# Substitutions in a minibinder against an EfeO-type cupredoxin-like domain

The target was an EfeO-type cupredoxin-like domain-containing protein from Pseudomonadota.

Target sequence: MFFSAAATAADNEYRLIIQDHRFQPAELVVPAGKKIRLAVENRDATPEEFESHDLNREKVIAGKSAASIFIGPLAPGRYRFYGEFNEKTAQGVIVAQ

Starting binder sequence: NEEDEDEGISPAAQAARAKRTMRALIPLIKGYVKNIDNLSEDDKKLVKKIFAKLERLYLRYGDGEFDKNYYRLKRLVAKL

Predicted starting complex, target first:
């Protein structure tokens, strides 16, 4: 339900959650051609690092903390990201369309 | 949050980003090694991964600001 879901109500703001060493959602659809704020919340006690070569972004996020990562405007396409400290489980993709 | 801005791909911007990352990684490693005798095996693996990132950045972008912390943490992590 939108009322209990992630806080994606603001224009061009999209939420990523880190929990159990995984990103949720693993596939995040965003509008192409818009500047986007990724609101990343790390619910794990351990630190993580959002890493994306496709987006040219990296950000360390301490345990039980949150950060904003600004991306775009993006051309339509798929932009991979992962958690540097848990690469085997923390993977995802941003789909700009 | 200053790194929320797109800093571009210039060498100076890349170096500034790397140094901010190193400043964030150092206290994380210090927090773990403060209780080095009580680290779980999972925590040891994590600390080694965090240090590997710090070392990669230090070897390319490090300067005097990071020298003391890098070499001290290198010795501590080597004991894990």
């Amino acid at each position: 339900m939108f009322f209990s879901a992630a806080a994606t109500a603001a224009d061009n703001e999209y939420r990523l959650i880190i929990q159990d060493h995984r990103f949720q959602p693993a596939e995040l659809v965003v509008p192409a051609g818009k500047k986007i704020r990724l609101a990343v919340e790390n619910r794990d006690a351990t630190p993580e690092e959002f890493e994306s070569h496709d987006l040219n972004r990296e950000k360390v996020i301490a345990g039980k903390s949150a950060a904003s990562i600004f991306i775009g405007p993006l051309a339509p396409g798929r932009y991979r990201f992962y958690g540097e400290f848990n690469e085997k489980t923390a993977q995802g993709v941003i789909v700009a369309q | 949050n200053e790194e929320d801005e797109d800093e571009g791909i210039s060498p100076a911007a890349q170096a500034a980003r790397a140094k901010r990352t190193m400043r964030a990684l150092i206290p994380l490693i210090k927090g773990y090694v403060k209780n080095i005798d009580n680290l779980s095996e999972d925590d040891k693996k994590l600390v080694k991964k965090i240090f590997a990132k710090l070392e990669r950045l230090y070897l390319r972008y490090g300067d005097g600001e990071f020298d003391k912390n890098y070499y001290r943490l290198k010795r501590l992590v080597a004991k894990l």

All structures and outcomes described here came from computational prediction, and none was confirmed by experiment.

## Step 1: E3Q

The E3Q substitution was examined first, and predicted binding to the target was essentially unaffected by it. Neither glutamate nor glutamine at this position in the binder's N-terminal loop made a lasting target contact, so the charge appeared dispensable. The starting design remained the parent, meaning the best design so far and the basis of the next step.

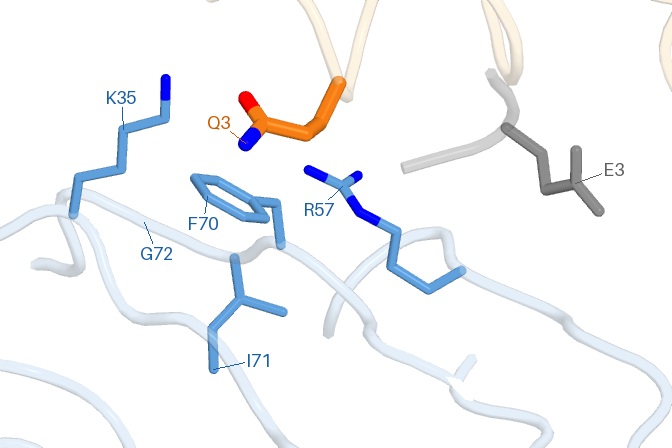
E3Q near target Lys35, Arg57 and Phe70, with the old binder laid onto the new pose, the old side chain in gray, the new one in orange and target residues in blue. Throughout, dashed lines are the polar contacts of just the one model drawn; the text counts only contacts that most of the models share.

## Step 2: I9L+I50D+K53R

In the I9L+I50D+K53R variant, the predicted association with the target was far weaker than in the parent, and no reliable pose emerged. On the parent's helix 2, Ile50 had rested against target Phe85, and Lys53 had formed salt bridges with target Glu49, Glu51 and Glu58. Binder loop residue Ile9 had only grazed target Asn56. An aspartate against an aromatic ring, or a bulkier arginine among the glutamates, could each have been costly. The set was dropped.

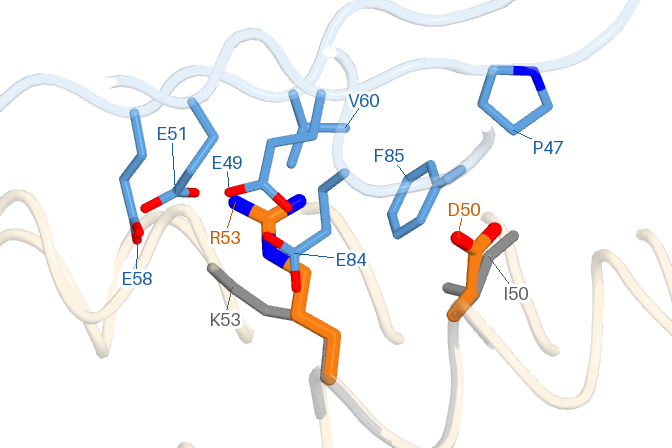
K53R and I50D laid onto the parent's pose, with target Glu49, Glu51, Glu58 and Phe85.

## Step 3: L46P

The modelled grip of the L46P variant on the target loosened sharply, and the parent was kept. Leu46, in binder helix 2, had nestled against target Thr46, Pro47 and Phe85, whereas the variant could not be placed with confidence. Proline offers less nonpolar surface and lacks the backbone NH that a helix uses, so both packing and helix shape may have suffered.

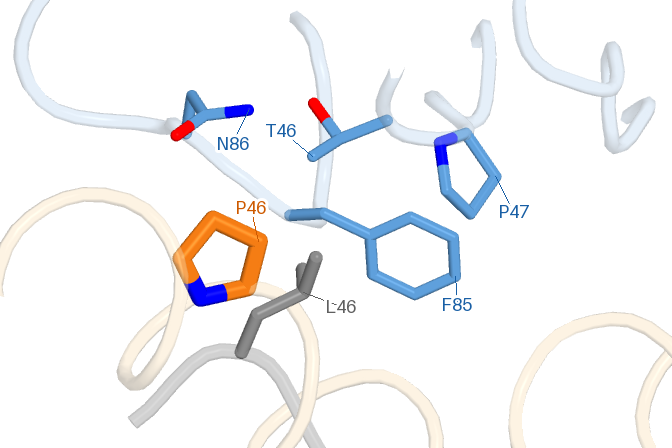
L46P beside target Thr46, Pro47, Phe85 and Asn86.

## Step 4: L46F

In the L46F variant, the binder's predicted hold on the target was much weaker. Phenylalanine is hydrophobic and compatible with a helix, yet it too gave no dependable pose. Together with the proline result, this suggested that the site at target Thr46, Pro47 and Phe85 favored leucine's particular size and shape. The binder kept Leu46.

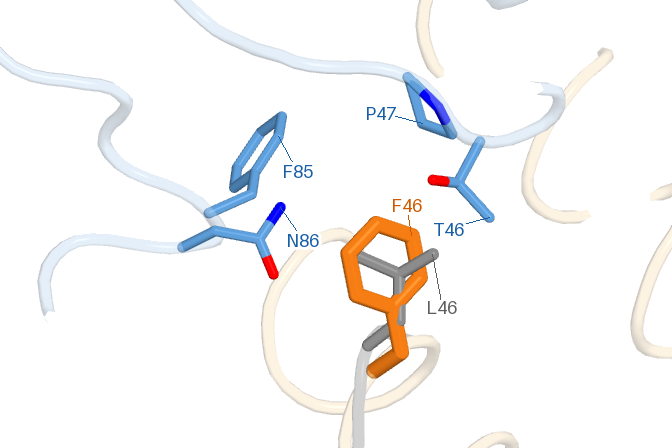
L46F beside target Thr46, Pro47, Phe85 and Asn86.

## Step 5: N1I+K49L

When N1I+K49L was examined, computed binding was about the same as before. Binder position 1 had no steady partner in either form. In helix 2, binder Lys49 had lain against target Phe85 and hydrogen-bonded to its backbone. Leucine kept only the packing, while binder Lys53 gained contact with target Glu84. Nonpolar contact may have offset the lost hydrogen bond, but the pair was not carried forward.

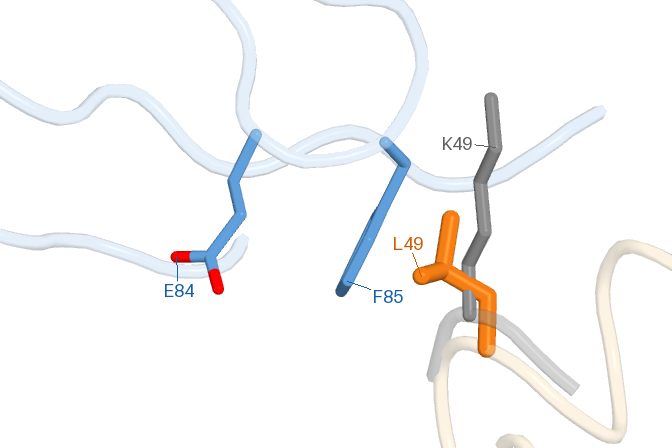
K49L beside target Glu84 and Phe85.

## Step 6: D4K+I50L+R56V

In the D4K+I50L+R56V variant, the modelled interaction was far weaker than in the parent, and the binder's position was uncertain. R56V removed the helix 2 charge that had paired with target Glu84, and I50L altered the branching of a side chain lying on target Phe85. D4K reversed a loop charge that had only skimmed the target around Lys59 and Phe70. The lost salt bridge was a plausible cause, though not an isolated one, and the parent was retained.

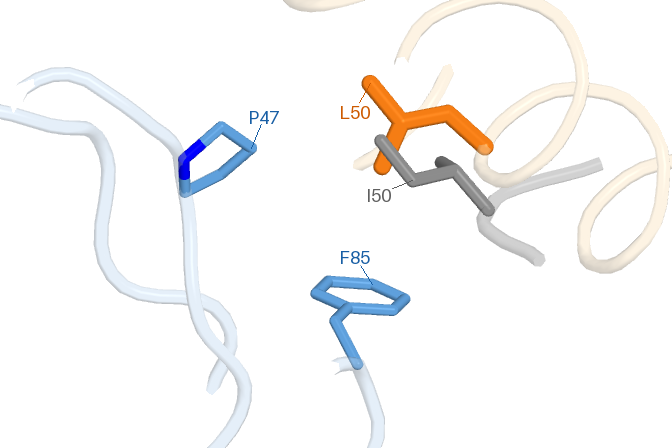
I50L beside target Pro47 and Phe85.

## Step 7: T21I

The predicted grip of the T21I variant on the target tightened. Thr21, in binder helix 1, had hydrogen-bonded to target Glu58. Isoleucine packed against that residue instead, and binder Lys53 picked up contact with target Glu84. Glutamate has a short hydrocarbon stem beneath its charge, and nonpolar packing there may have been worth more than a hydrogen bond that competes with water. This variant became the parent.

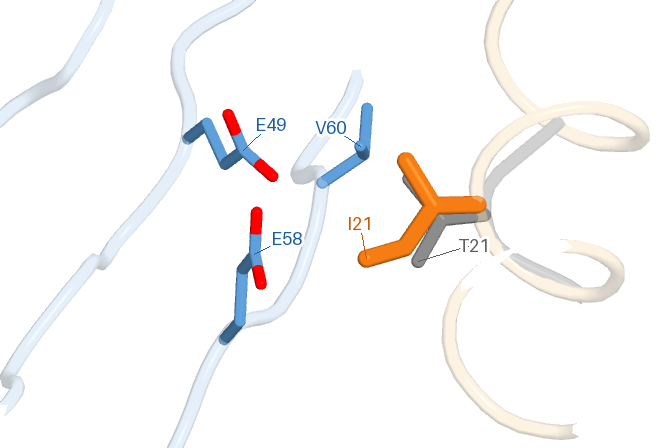
T21I beside target Glu49, Glu58 and Val60.

## Step 8: K49F

In the K49F variant, the binder's computed hold was much weaker. The new ring on helix 2 lay against target Glu84 and Phe85, and the hydrogen bond to the Phe85 backbone disappeared. Leucine had given up the same bond without evident cost in step 5, albeit in a different background, so the ring's bulk or rigidity was the likelier problem. Lys49 stayed in the binder.

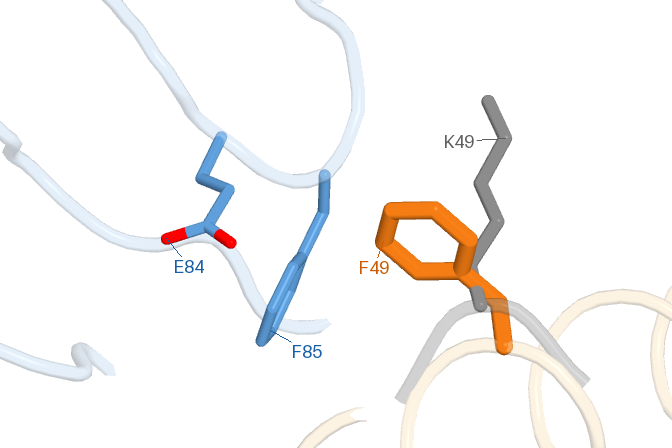
K49F beside target Glu84 and Phe85.

## Step 9: R17M+A24E

This step examined R17M+A24E, both in binder helix 1, and predicted binding was diminished. Methionine lost the hydrogen bonds and packing that Arg17 had made with target Asn56. Binder Ala24 had sat on target Val60, whereas glutamate met target Pro47 and Ala62 and hydrogen-bonded to the Gly63 backbone.

The pose shifted, bringing binder Arg20 to target Ala62 and Gly63 and moving binder Ile21 from target Glu58 to Val60. Binder Leu25 and Leu46 lost target Val60 and Thr46, respectively. The new contacts apparently did not make up for the old ones, and the pair was discarded.

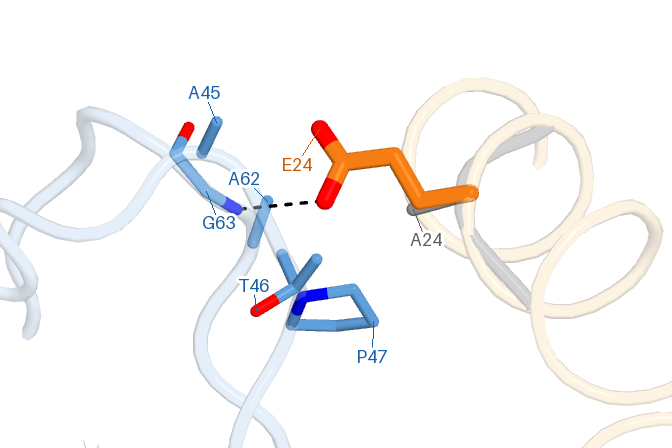
A24E near target Pro47, Ala62 and Gly63, with the old binder laid onto the new pose.

## Step 10: A16K+R72L+L73F

In the A16K+R72L+L73F variant, the predicted association was stronger than in the parent. Binder position 16 lay in helix 1 and positions 72 and 73 in helix 3, and none engaged the target steadily before or after. The contacts therefore did not explain the gain, although an effect on the binder's own fold was possible. All three substitutions were carried forward.

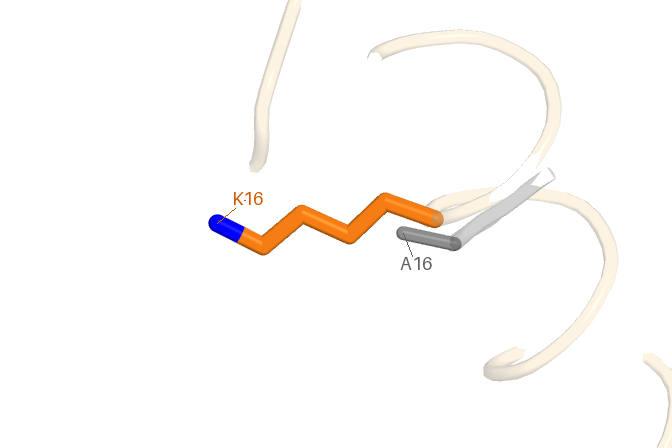
A16K, with no target residue close enough to be drawn.

## Step 11: V77I

The modelled grip of the V77I variant neither tightened nor loosened appreciably. The substitution slightly enlarged a nonpolar side chain in binder helix 3 that had no stable target contact in either form. The parent was unchanged.

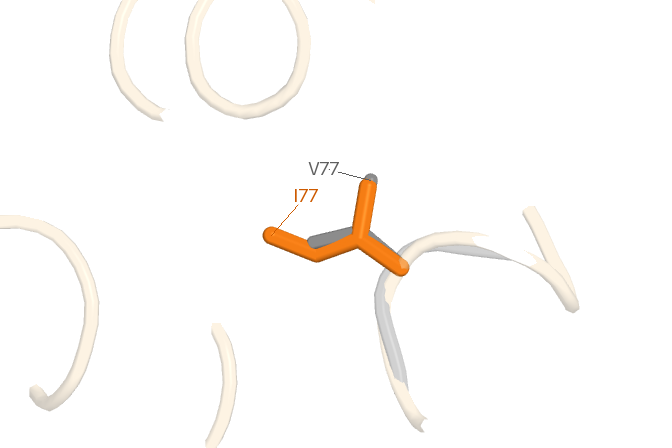
V77I, with no target residue near enough to appear.

## Step 12: E5W+L28M+K53H

In the E5W+L28M+K53H variant, the binder's predicted hold was far weaker. Binder Lys53 had by now formed salt bridges with target Glu49, Glu51, Glu58 and Glu84. Histidine, shorter and mostly neutral, managed only a hydrogen bond to Glu49 and packing against Glu49 and Glu84.

The other substitutions added contacts. Trp5 in the binder loop reached target Lys35, Ile36 and Phe70, and Met28 in helix 1 extended from target Pro47 to Val60 and Ala62. The lost charge pairing probably outweighed this extra surface, though the effects were not separated. The set was not kept.

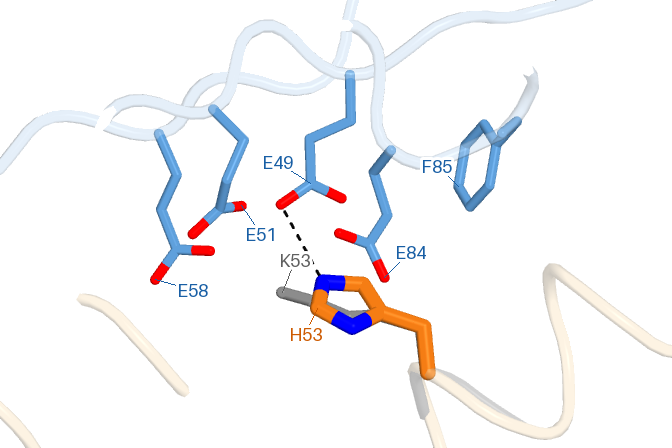
K53H among target Glu49, Glu51, Glu58, Glu84 and Phe85.

## Step 13: E2A

E2A was examined next, and computed binding was largely unaffected by it. Neither glutamate nor alanine at this binder loop position held on to the target, much as at position 3 in step 1. The substitution was not adopted.

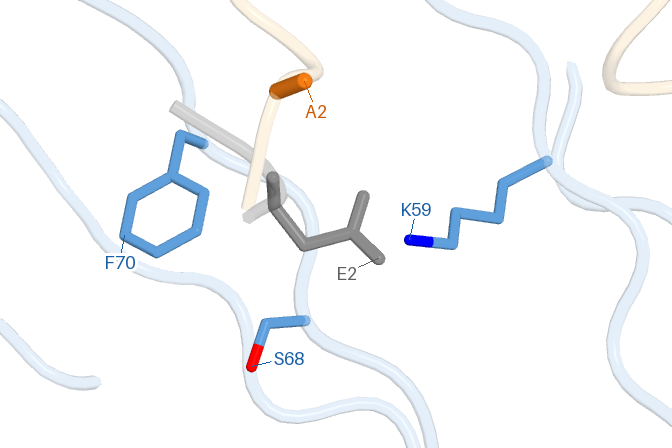
E2A near target Lys59, Ser68 and Phe70.

## Step 14: K53Y

In the K53Y variant, the predicted interaction was far weaker than in the parent, with no trustworthy pose. This single substitution isolated the importance of binder Lys53. An uncharged, rigid tyrosine could not reproduce its salt bridges to the target's clustered glutamates, which likely accounted for the loss. Lysine was retained.

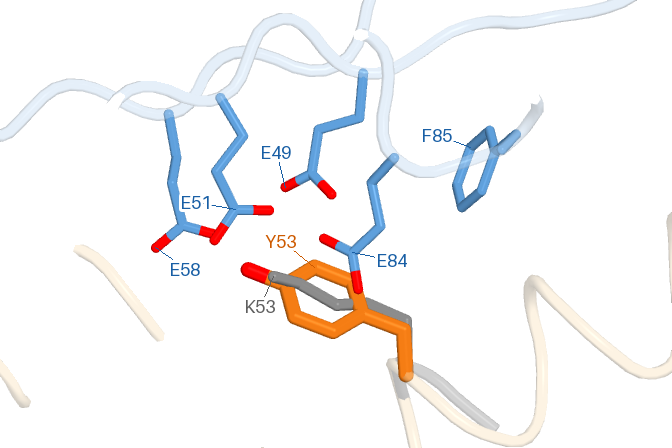
K53Y laid onto the parent's pose, among target Glu49, Glu51, Glu58 and Glu84.

## Step 15: I9S+Q14R

The computed grip of the I9S+Q14R variant on the target tightened. Binder Ile9 had brushed target Asn56, but serine in its place had no steady partner, nor did either residue at position 14 in helix 1. Farther along that helix, Leu28 gained contact with target Ala62, and binder Tyr32 recovered the packing on target Pro47 seen in the starting design. The benefit may thus have come indirectly from better seating of helix 1. The pair entered the parent together.

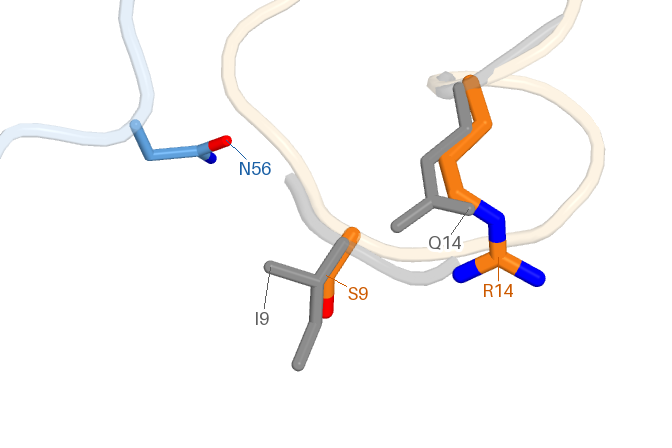
I9S and Q14R, shown with target Asn56.

## Step 16: K53Y

In the K53Y variant of the new parent, the binder's predicted hold was again much weaker. This time a pose was obtained, in which tyrosine hydrogen-bonded to target Glu49 and Glu51 and leaned on Glu49, Glu84 and Phe85. Binder Arg17 gained a salt bridge to target Glu58, but binder Arg20, Ile21 and Leu28 lost contacts with target Glu58, Val60 and Ala62, respectively. Neutral hydrogen bonds seemed a poor replacement for lysine's charge, and the variant was set aside.

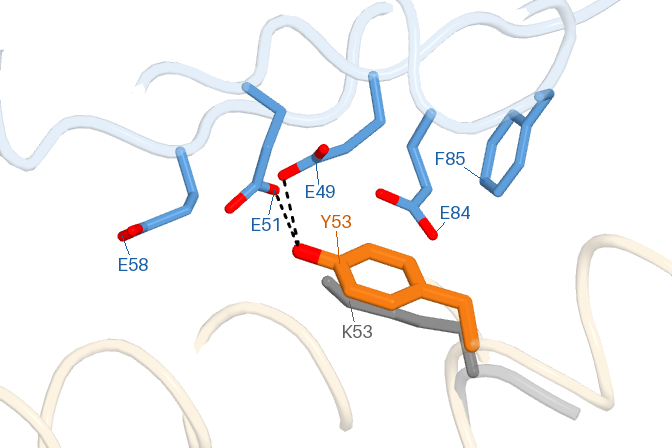
K53Y among target Glu49, Glu51, Glu58, Glu84 and Phe85.

## Step 17: R17Q+R20Y+L28E

Here R17Q+R20Y+L28E was examined, and modelled binding was greatly diminished. In binder helix 1, Arg17 had hydrogen-bonded to target Asn56, and Arg20 to the backbone of target Glu58. Their replacements made only glancing contact with target Glu58 and Lys59. Binder Glu28 still lay on target Pro47 and Ala62, but brought a charge to that nonpolar patch. Either the lost hydrogen bonds or the misplaced charge could have contributed, and the parent was kept.

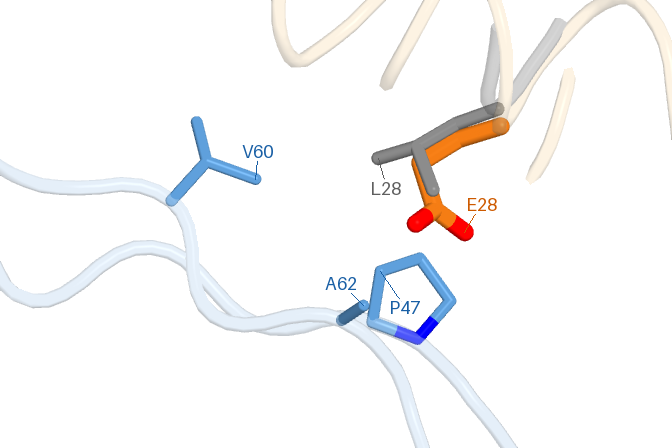
L28E beside target Pro47, Val60 and Ala62.

## Step 18: E2D+E3M+D4L

In the E2D+E3M+D4L variant, the predicted association was about as strong as in the parent. In the binder's loop, Asp2 gained a salt bridge with target Lys35, while Leu4 lost the contact that aspartate had made with target Phe70. Binder position 3 traded a faint touch on target Lys59 for one on Phe70. These peripheral changes either cancelled or mattered little, and they were not carried forward.

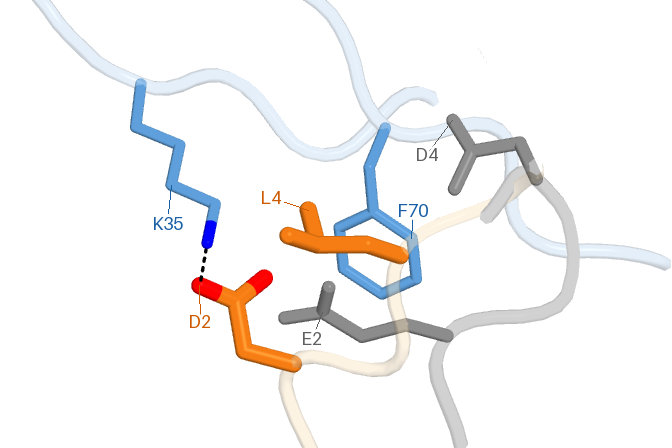
D4L and E2D near target Lys35 and Phe70, with the old binder laid onto the new pose.

## Step 19: D4Y+G8S+K53Y

The predicted grip of the D4Y+G8S+K53Y variant loosened greatly. In the binder's loop, Tyr4 left target Phe70 and scarcely reached Asn56, while Ser8 gained a hydrogen bond to that asparagine and Glu7 lost one. Binder Tyr53 hydrogen-bonded to target Glu49 and packed against Glu49, Glu84 and Phe85, without lysine's salt bridges. As in step 16, binder Arg17 paired with target Glu58 and binder Arg20 lost its hydrogen bond. Given its effect alone, K53Y was probably enough to explain the decline, and the parent stood.

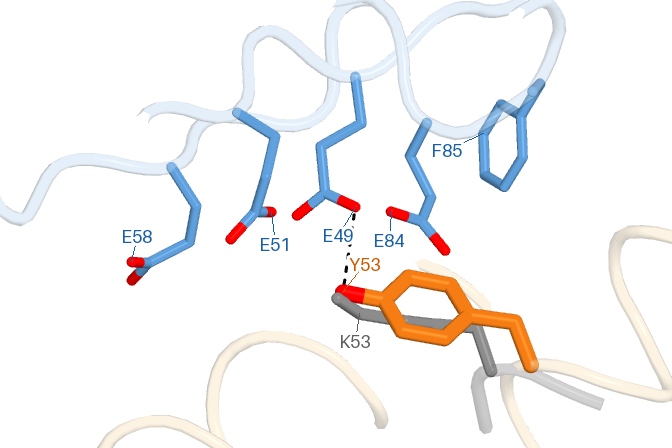
K53Y beside target Glu49, Glu51, Glu58, Glu84 and Phe85.

## The final design and the target's preferences

The best design was the parent established in step 15, carrying I9S+Q14R+A16K+T21I+R72L+L73F. Its predicted binding was far stronger than that of the starting design.

Final binder sequence: NEEDEDEGSSPAARAKRAKRIMRALIPLIKGYVKNIDNLSEDDKKLVKKIFAKLERLYLRYGDGEFDKNYYLFKRLVAKL

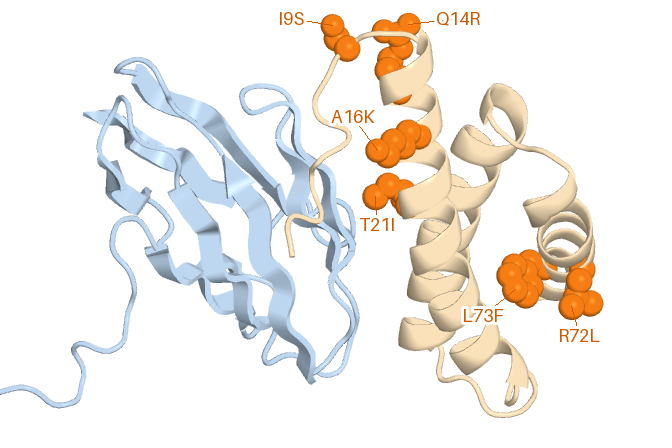
The final complex, with the target in pale blue, the binder in pale orange and the side chains that differ from the start as orange spheres.

The predictions favored a binder that met the target's acidic cluster with positive charge and covered the neighboring nonpolar surface with closely fitting side chains. On binder helix 2, the clearest preference was for Lys53 among target Glu49, Glu51, Glu58 and Glu84, since every variant that replaced it fared far worse. Binder Arg56 added a salt bridge to target Glu84. Leucine suited binder position 46 against target Thr46 and Pro47, while binder Lys49 and Ile50 covered target Phe85, with leucine apparently tolerated at 49. Positions 50 and 56 were changed only in combinations, so their requirements were less certain.

On binder helix 1, the predictions favored isoleucine over threonine at position 21, against target Glu58 and Val60. Binder Ala24, Leu25, Leu28 and Tyr32 continued this largely nonpolar face across target Val60, Ala62 and Pro47. Binder Arg17 and Arg20 supplied hydrogen bonds to target Asn56 and the Glu58 backbone. In the binder's loop, Asp4 touched target Phe70 and Glu7 paired with target Arg57, although the first four positions tolerated change.

The predictions disfavored tyrosine at binder position 53, proline or phenylalanine at 46, and phenylalanine at 49. On the weaker evidence of combined substitutions, they also argued against acidic residues at 24, 28 or 50 and against removing Arg17 or Arg20. Added contacts elsewhere never rescued predicted binding in a variant that had lost Lys53.